Biochemist: The target is an archaeal toxin of the BrnT family, and the binder is a nanobody, both numbered sequentially along their chains.

Target: MPDWKNIKLLYGDNTLDHIARHRVSLSEVHNVFDGFFIPYRINVNGALRYFVLGESYGRVLVVILEPSGTNEMLLITAFDAPDSKKKLYRGKLKSE

Starting binder: EVQLVESGGGLVQAGGSLRLSCVASGISSGLRFAAWYRQPPGNERDWVATILDDETSYADSVKGRFTVSRDNAKNTLYLQMNSLEPEDTATYYCWDIAEQIWGQGTLVTVSS

Computed backbone of the complex, before any changes:
Amino acid sequence: MPDWKNIKLLYGDNTLDHIARHRVSLSEVHNVFDGFFIPYRINVNGALRYFVLGESYGRVLVVILEPSGTNEMLLITAFDAPDSKKKLYRGKLKSE
Amino acid sequence: EVQLVESGGGLVQAGGSLRLSCVASGISSGLRFAAWYRQPPGNERDWVATILDDETSYADSVKGRFTVSRDNAKNTLYLQMNSLEPEDTATYYCWDIAEQIWGQGTLVTVSS
């Protein structure tokens, strides 16, 4: 189980270009981990990844991570959450 | 409520080709972040290919033979399967990563 409060994000220039195509900045990704977020385990490329649902000042985002070393997470992509996941996130937030 | 329906499966001879379709209905993200999986008879679901917006990746066993594409106007994801082998026999599933939902699957049988 990752220590989500102490994760270190790893990324290359290609990744930053990819999330920029989704109009997501690196600072918005960091904001997800500074607030309330919900991590889910998923298996996408035959390997463990995390689907993280969170927000940056009201903008609900999905962040996809691949574990890389102790508490290190490779940033794969990030994008606006679909409406169904926005509702899920906001419902969970109200319960906190 | 988003639903995914796969189609295009069937019986094909080794060396042949098939194109699978996955159609999203309802209000969806347009299958921009999606994957194909397959479940061989009596086995677990295996990853086949992923599309993350305009980037694709493939399992080693299918590289060069399978191609993922998307028709945004039709909310449809495709899997073009060429040079099919008996080991490709499986039920193929579409997965919408953003919605975290699966389709019902379509059976592909490759005979020698």

Where is the site?

Structural biologist: It spans the target's strand residues Tyr40, Ile42, Asn43, Val44, Arg49, Phe51, Ile64, Thr77 and Phe79, loop residues Asn45, Gly46 and Pro82, and helical His18, His22, Ser84 and Lys85. Every structure and outcome here is a prediction, with no measurement behind it.

Biochemist: Do Ser57 to Met and Gln100 to Gly weaken the binder?

Structural biologist: Yes, predicted binding is far weaker. In CDR2, Ser57 only grazes the target's Asn45, but in CDR3, Gln100 rests against its Phe51 and Lys85. Glycine removes that side chain and may loosen the loop. The variant cannot be placed reliably, so its new contacts are unknown.

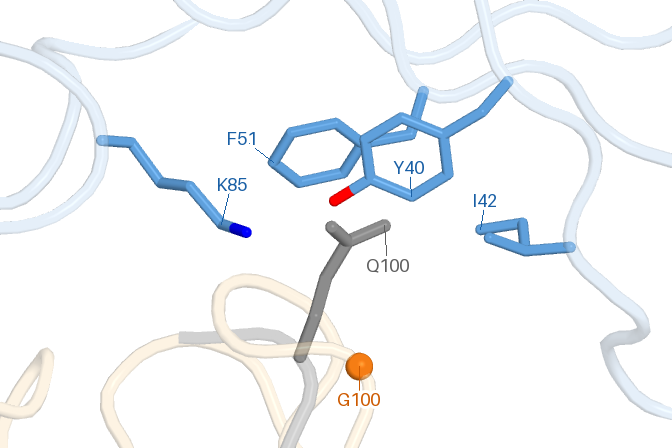
Gln100 to Gly near the target's Phe51 and Lys85, with the old side chain gray, the new orange and target residues blue. In every panel, a dashed line is a polar contact in that particular model; only those that persist from model to model count as bonds in the text.

Biochemist: Quick check on Asp53 to Asn, Asp54 to Phe and Ala98 to Asp: gain, loss or wash?

Structural biologist: A large predicted loss, with no dependable pose. Asp53 hydrogen-bonds to the target's His22, and Asp54 forms a salt bridge with its Arg21, which phenylalanine cannot keep. Asp98 would also bring charge against the target's nonpolar Phe79 and Pro82, where alanine sits.

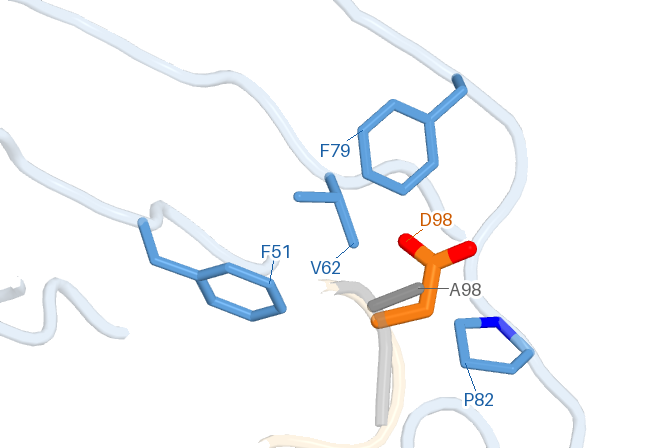
Ala98 to Asp, overlaid on the earlier pose, near the target's Phe79 and Pro82.

Biochemist: True or false: Ala98 to Tyr with Gln100 to Ala strengthens binding.

Structural biologist: False; predicted binding falls sharply and the placement is uncertain. Tyrosine may be too bulky beside the target's Phe79 and Pro82, while alanine offers little to its Phe51 and Lys85.

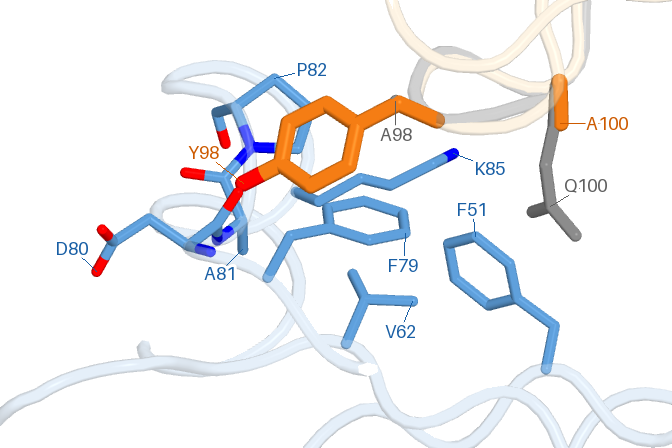
Ala98 to Tyr and Gln100 to Ala, overlaid on the earlier pose, near the target's Phe51, Phe79, Pro82 and Lys85.

Biochemist: Suppose we have Leu52 to Glu, Ala98 to Pro and Gln100 to Leu. Is the binder poorer?

Structural biologist: No, it is predicted to be better, and becomes the working design. Pro98 keeps the target's Phe79 and Pro82 as partners, and Leu100 keeps Phe51 and Lys85. Proline may stiffen CDR3, and leucine plausibly suits an aromatic neighbor better than glutamine. Position 52 trades a faint contact with the target's Ile76 for faint ones with His18 and Thr77. The gain, which I cannot assign to one substitution, comes despite the binder losing Asp54's salt bridge, Glu55's hydrogen bond to His18 and Asp53's packing against His22.

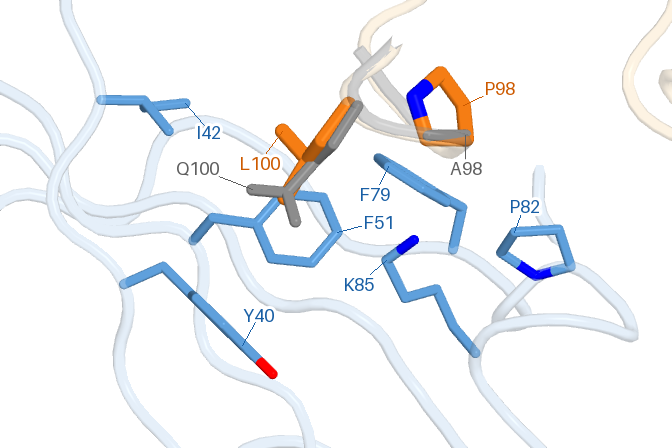
Gln100 to Leu and Ala98 to Pro beside the target's Phe51, Phe79, Pro82 and Lys85.

Biochemist: Is the variant with Phe33 to Tyr and Ile97 to Val worse than the working design?

Structural biologist: No, it is better in the prediction, and both carry forward. In CDR1, Phe33 lies against the target's Phe79; Tyr33 also reaches Val44 and Ile64 and hydrogen-bonds to Arg49, adding a polar anchor to an aromatic contact. The smaller Val97 settles against the target's Phe51, which isoleucine only brushes. Either could contribute.

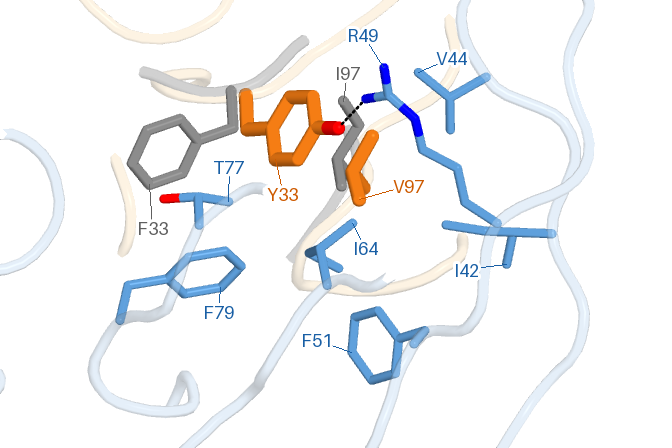
Phe33 to Tyr and Ile97 to Val among the target's Val44, Arg49, Phe51, Ile64 and Phe79.

Biochemist: Do Ser28 to Thr, Val97 to Tyr and Leu100 to Pro weaken binding?

Structural biologist: Yes, greatly, in the prediction, and no clear pose emerges. Ser28 is peripheral, but Val97 and Leu100 both meet the target's Phe51, with Leu100 also touching Tyr40 and Lys85. Tyrosine could crowd this patch, and a second proline could distort CDR3.

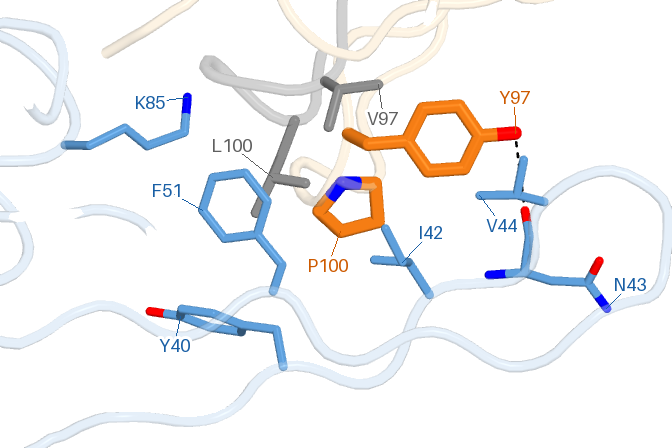
Val97 to Tyr and Leu100 to Pro near the target's Tyr40, Phe51 and Lys85.

Biochemist: Ser57 to Phe, Val97 to Gln and Leu100 to Arg: gain, loss or wash?

Structural biologist: A heavy predicted loss, without a trustworthy pose. Ser57 has little contact to lose, though phenylalanine adds bulk. Both nonpolar partners of the target's Phe51 turn polar, and arginine may be repelled by its Lys85.

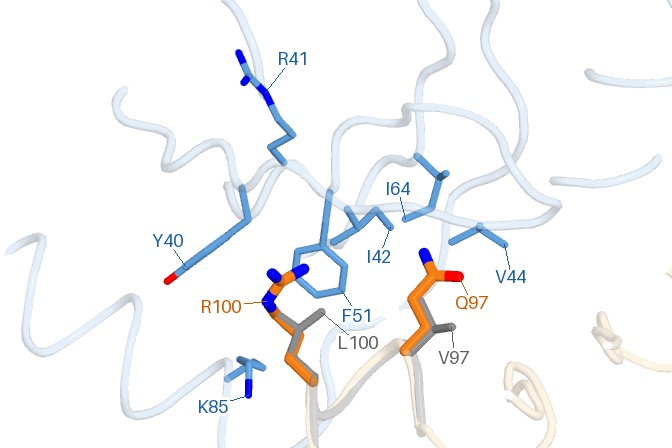
Leu100 to Arg and Val97 to Gln, overlaid on the earlier pose, near the target's Tyr40, Phe51 and Lys85.

Biochemist: True or false: Ser57 to Gln, Trp95 to Leu and Glu99 to Val improve binding.

Structural biologist: False; modelled binding is much weaker, and the complex is poorly defined. Trp95 covers the target's Ile42 and Val44, which leucine may reach less well. Glu99 touches the target's Pro82, hydrogen-bonds to Ser84 and bonds through the backbone to Lys85. Valine has no polar group to offer Ser84.

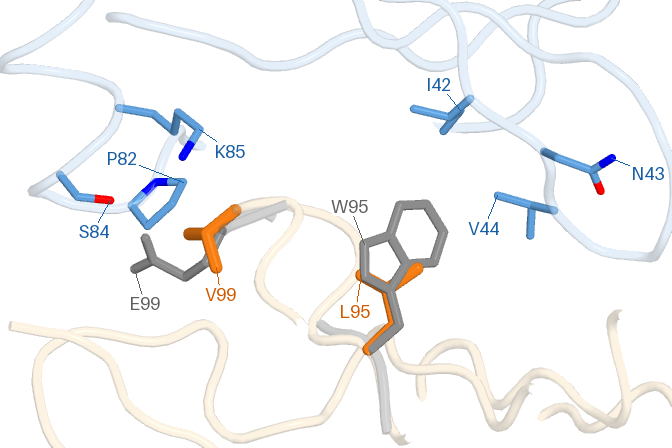
Glu99 to Val and Trp95 to Leu, overlaid on the earlier pose, near the target's Ile42, Val44, Pro82 and Ser84.

Biochemist: With Tyr33 to Leu and Leu100 to Tyr, would the binder be poorer?

Structural biologist: Yes, far poorer by prediction, with no settled placement. Leu33 lacks the ring and the hydroxyl that reaches the target's Arg49. Tyr100 may not fit leucine's space by the target's Tyr40 and Phe51.

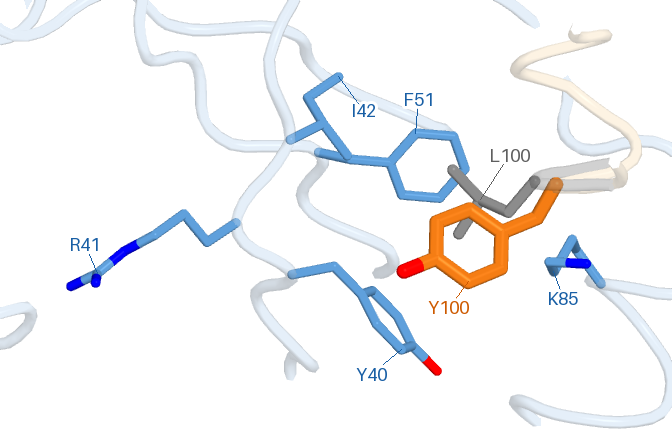
Leu100 to Tyr, overlaid on the earlier pose, near the target's Tyr40, Phe51 and Lys85.

Biochemist: Is Tyr33 to Leu with Glu99 to Leu worse than the working design?

Structural biologist: Yes, predicted to be much worse. The pose is unreliable, but these leucines could not keep the side-chain hydrogen bonds to the target's Arg49 and Ser84. Leu33 is again accompanied, so its own cost stays unclear.

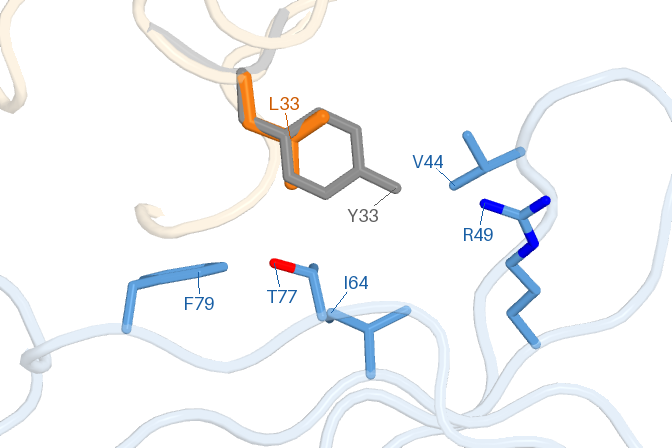
Tyr33 to Leu, overlaid on the earlier pose, near the target's Arg49, Ile64 and Phe79.

Biochemist: Do Asp53 to Thr and Glu99 to Tyr make a weaker binder?

Structural biologist: Yes, a far weaker one in the model, which cannot place it convincingly. Both remove carboxylates, at the target's His22 and Ser84 respectively. The replacement hydroxyls can form hydrogen bonds, but perhaps not with the same geometry.

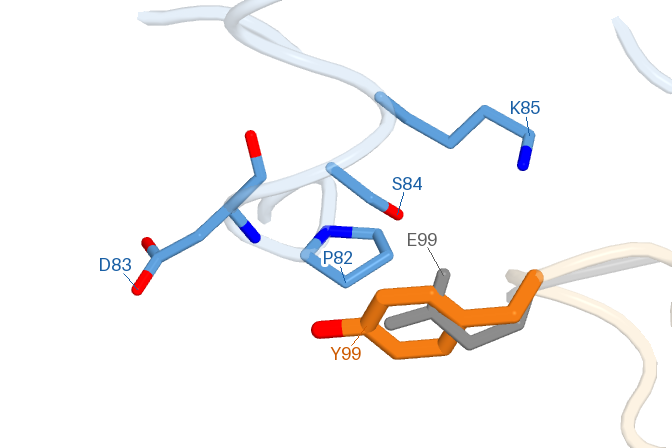
Glu99 to Tyr, overlaid on the earlier pose, near the target's Pro82, Ser84 and Lys85.

Biochemist: Gain, loss or wash for Asp53 to Glu, Ser57 to Asp and Glu99 to Arg?

Structural biologist: A large computed loss, with the pose in doubt. Glu53 keeps its charge but may overshoot the target's His22, Asp57 adds charge near its Asn45, and Arg99 reverses the charge beside its Lys85.

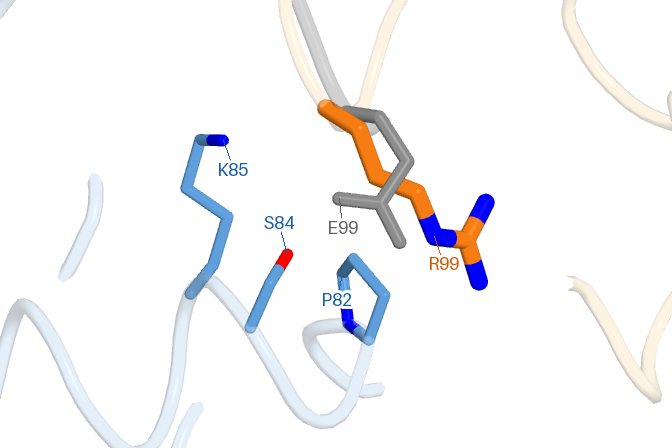
Glu99 to Arg, overlaid on the earlier pose, near the target's Pro82, Ser84 and Lys85.

Biochemist: True or false: Arg32 to Ile, Trp95 to Tyr and Val97 to Phe strengthen binding.

Structural biologist: False; predicted binding drops steeply, and no firm pose results. Arg32 has no lasting target contact. Tyr95 puts a hydroxyl near the target's nonpolar Ile42 and Val44, and Phe97 may be oversized against its Phe51.

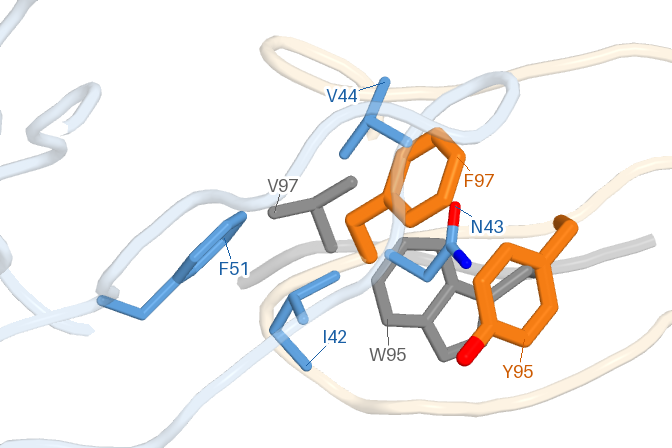
Val97 to Phe and Trp95 to Tyr near the target's Ile42, Val44 and Phe51.

Biochemist: Suppose we have Tyr33 to Phe and Leu100 to Gln. Is binding poorer?

Structural biologist: Yes, far poorer as predicted, with no credible placement. Phe33 cannot hydrogen-bond to the target's Arg49, and Gln100 is more polar against its Phe51. Yet both are starting residues, so their effect apparently depends on the surrounding sequence.

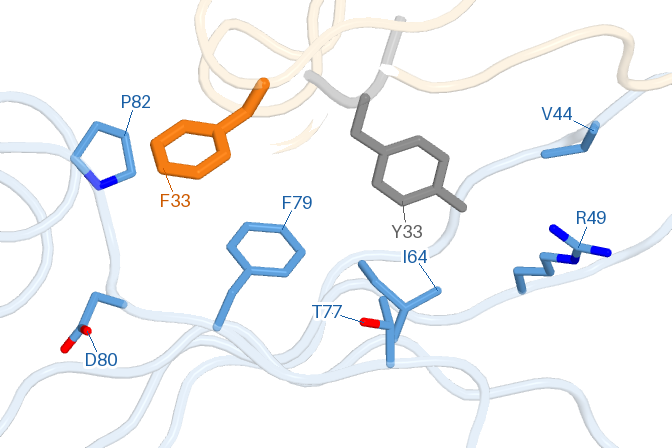
Tyr33 to Phe near the target's Arg49, Ile64 and Phe79.

Biochemist: Is the variant with Glu52 to Val, Val97 to Phe and Leu100 to Asp worse?

Structural biologist: Yes, much worse in the prediction, and its pose is unresolved. In the working design, Glu52 now hydrogen-bonds to the target's His18 and Thr77, which valine's side chain cannot do. The target's Phe51 would also face added bulk and a charge.

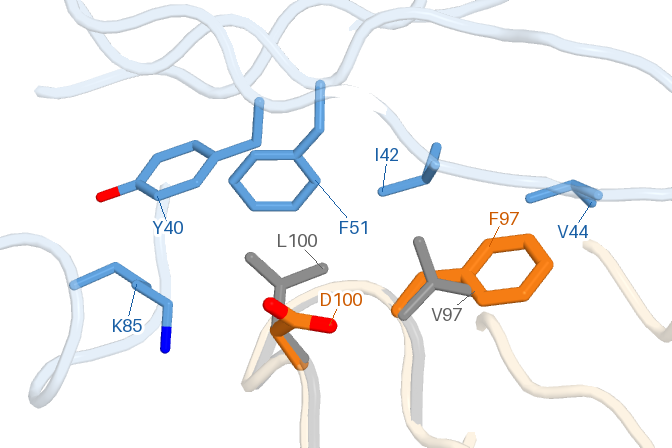
Leu100 to Asp and Val97 to Phe, overlaid on the earlier pose, near the target's Tyr40, Phe51 and Lys85.

Biochemist: Do Ser28 to Thr and Trp95 to Phe weaken binding?

Structural biologist: No, predicted binding is stronger, and this becomes the working design. The local contacts don't explain it: Thr28 loses serine's faint touch on the target's Pro82 and Asp83, and Phe95 only skims Val44, whereas tryptophan covers Ile42 and Val44. Elsewhere, the binder's Tyr33 exchanges Val44 for Thr77, and Asp53 gains packing and a hydrogen bond with His18. The binder may be reseating itself.

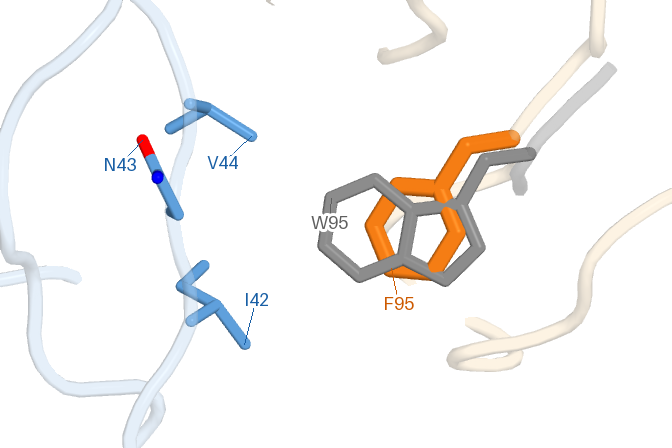
Trp95 to Phe beside the target's Ile42, Asn43 and Val44.

Biochemist: Quick check on Tyr33 to Phe with Leu100 to Asn: gain, loss or wash?

Structural biologist: A large predicted loss, lacking a reliable pose. The hydroxyl that bonds to the target's Arg49 goes, and a short amide probably covers its Tyr40 and Phe51 less well than leucine.

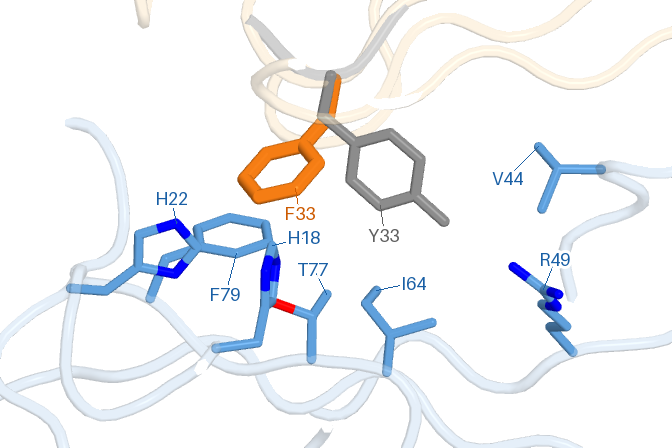
Tyr33 to Phe, overlaid on the earlier pose, near the target's Arg49, Ile64, Thr77 and Phe79.

Biochemist: True or false: Glu52 to Asp with Asp53 to Tyr improves binding.

Structural biologist: False; predicted binding is weaker. Asp52, presumably too short, loses glutamate's hydrogen bonds to the target's His18 and Thr77. Tyr53 leans against the target's His22 but forfeits aspartate's hydrogen bonds to both histidines. The binder's Thr50 also loses its bond to Asn45.

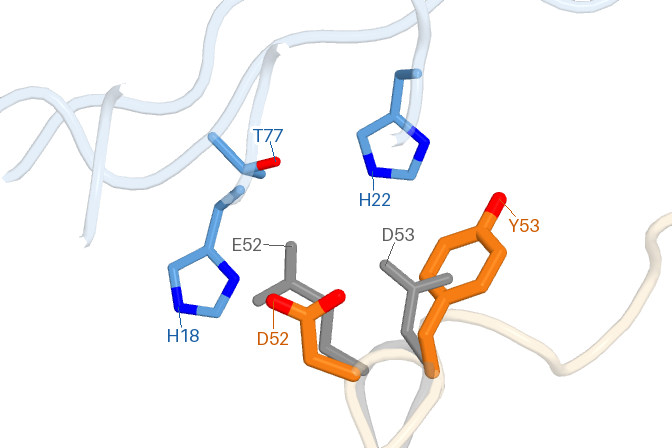
Asp53 to Tyr and Glu52 to Asp near the target's His18, His22 and Thr77.

Biochemist: With Arg32 to Asp, Val97 to Ile and Leu100 to Phe, would the binder be poorer?

Structural biologist: Yes, far poorer in the model, with an uncertain placement. Arg32 only grazes the target's His22 and Phe79, though reversing its charge could disturb CDR1. Ile97 is tolerated in earlier designs, but enlarging positions 97 and 100 together may crowd the target's Phe51.

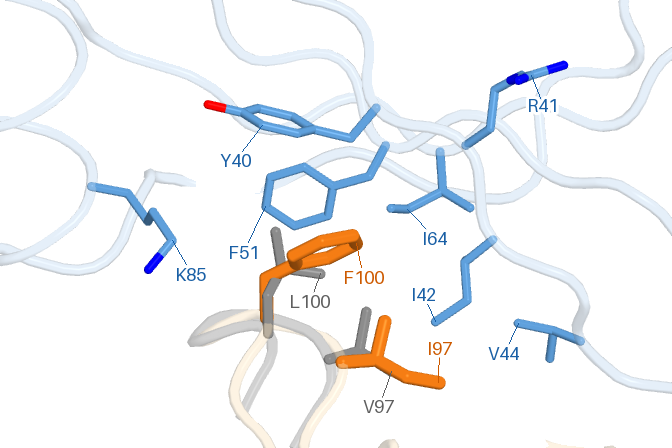
Leu100 to Phe and Val97 to Ile near the target's Tyr40, Phe51 and Lys85.

Biochemist: Which design is best overall?

Structural biologist: The one carrying Thr28, Tyr33, Glu52, Phe95, Val97, Pro98 and Leu100. Its predicted binding is far better than the start's, with a confidently modelled interface.

Final binder: EVQLVESGGGLVQAGGSLRLSCVASGITSGLRYAAWYRQPPGNERDWVATIEDDETSYADSVKGRFTVSRDNAKNTLYLQMNSLEPEDTATYYCFDVPELIWGQGTLVTVSS

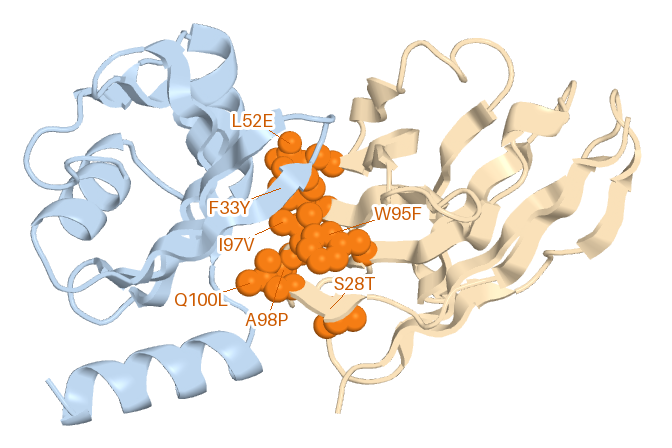
The whole final complex, with the target pale blue, the binder pale orange and side chains that differ from the start as orange spheres.

Biochemist: So what does this target want from a binder?

Structural biologist: The predictions favor modest nonpolar side chains in CDR3: Val97 and Leu100 against the target's Phe51, and Pro98 against its Phe79 and Pro82. They favor tyrosine at binder position 33, covering the target's Ile64, Thr77 and Phe79 while bonding to Arg49. At 95, phenylalanine serves with little direct contact.

Around that core, they favor acids of suitable length: Glu52 for the target's His18 and Thr77, Asp53 for His18 and His22, and Glu99 for Ser84. The binder's Tyr37, Trp47 and Thr50 hold the target's Asn43 to Gly46 stretch, though none is varied here.

Since substitutions always come in groups, these preferences are inferences. The predictions argue against large rings at 97, 98 or 100, charge against the nonpolar patch, and giving up the hydrogen bonds at 33, 52, 53 and 99.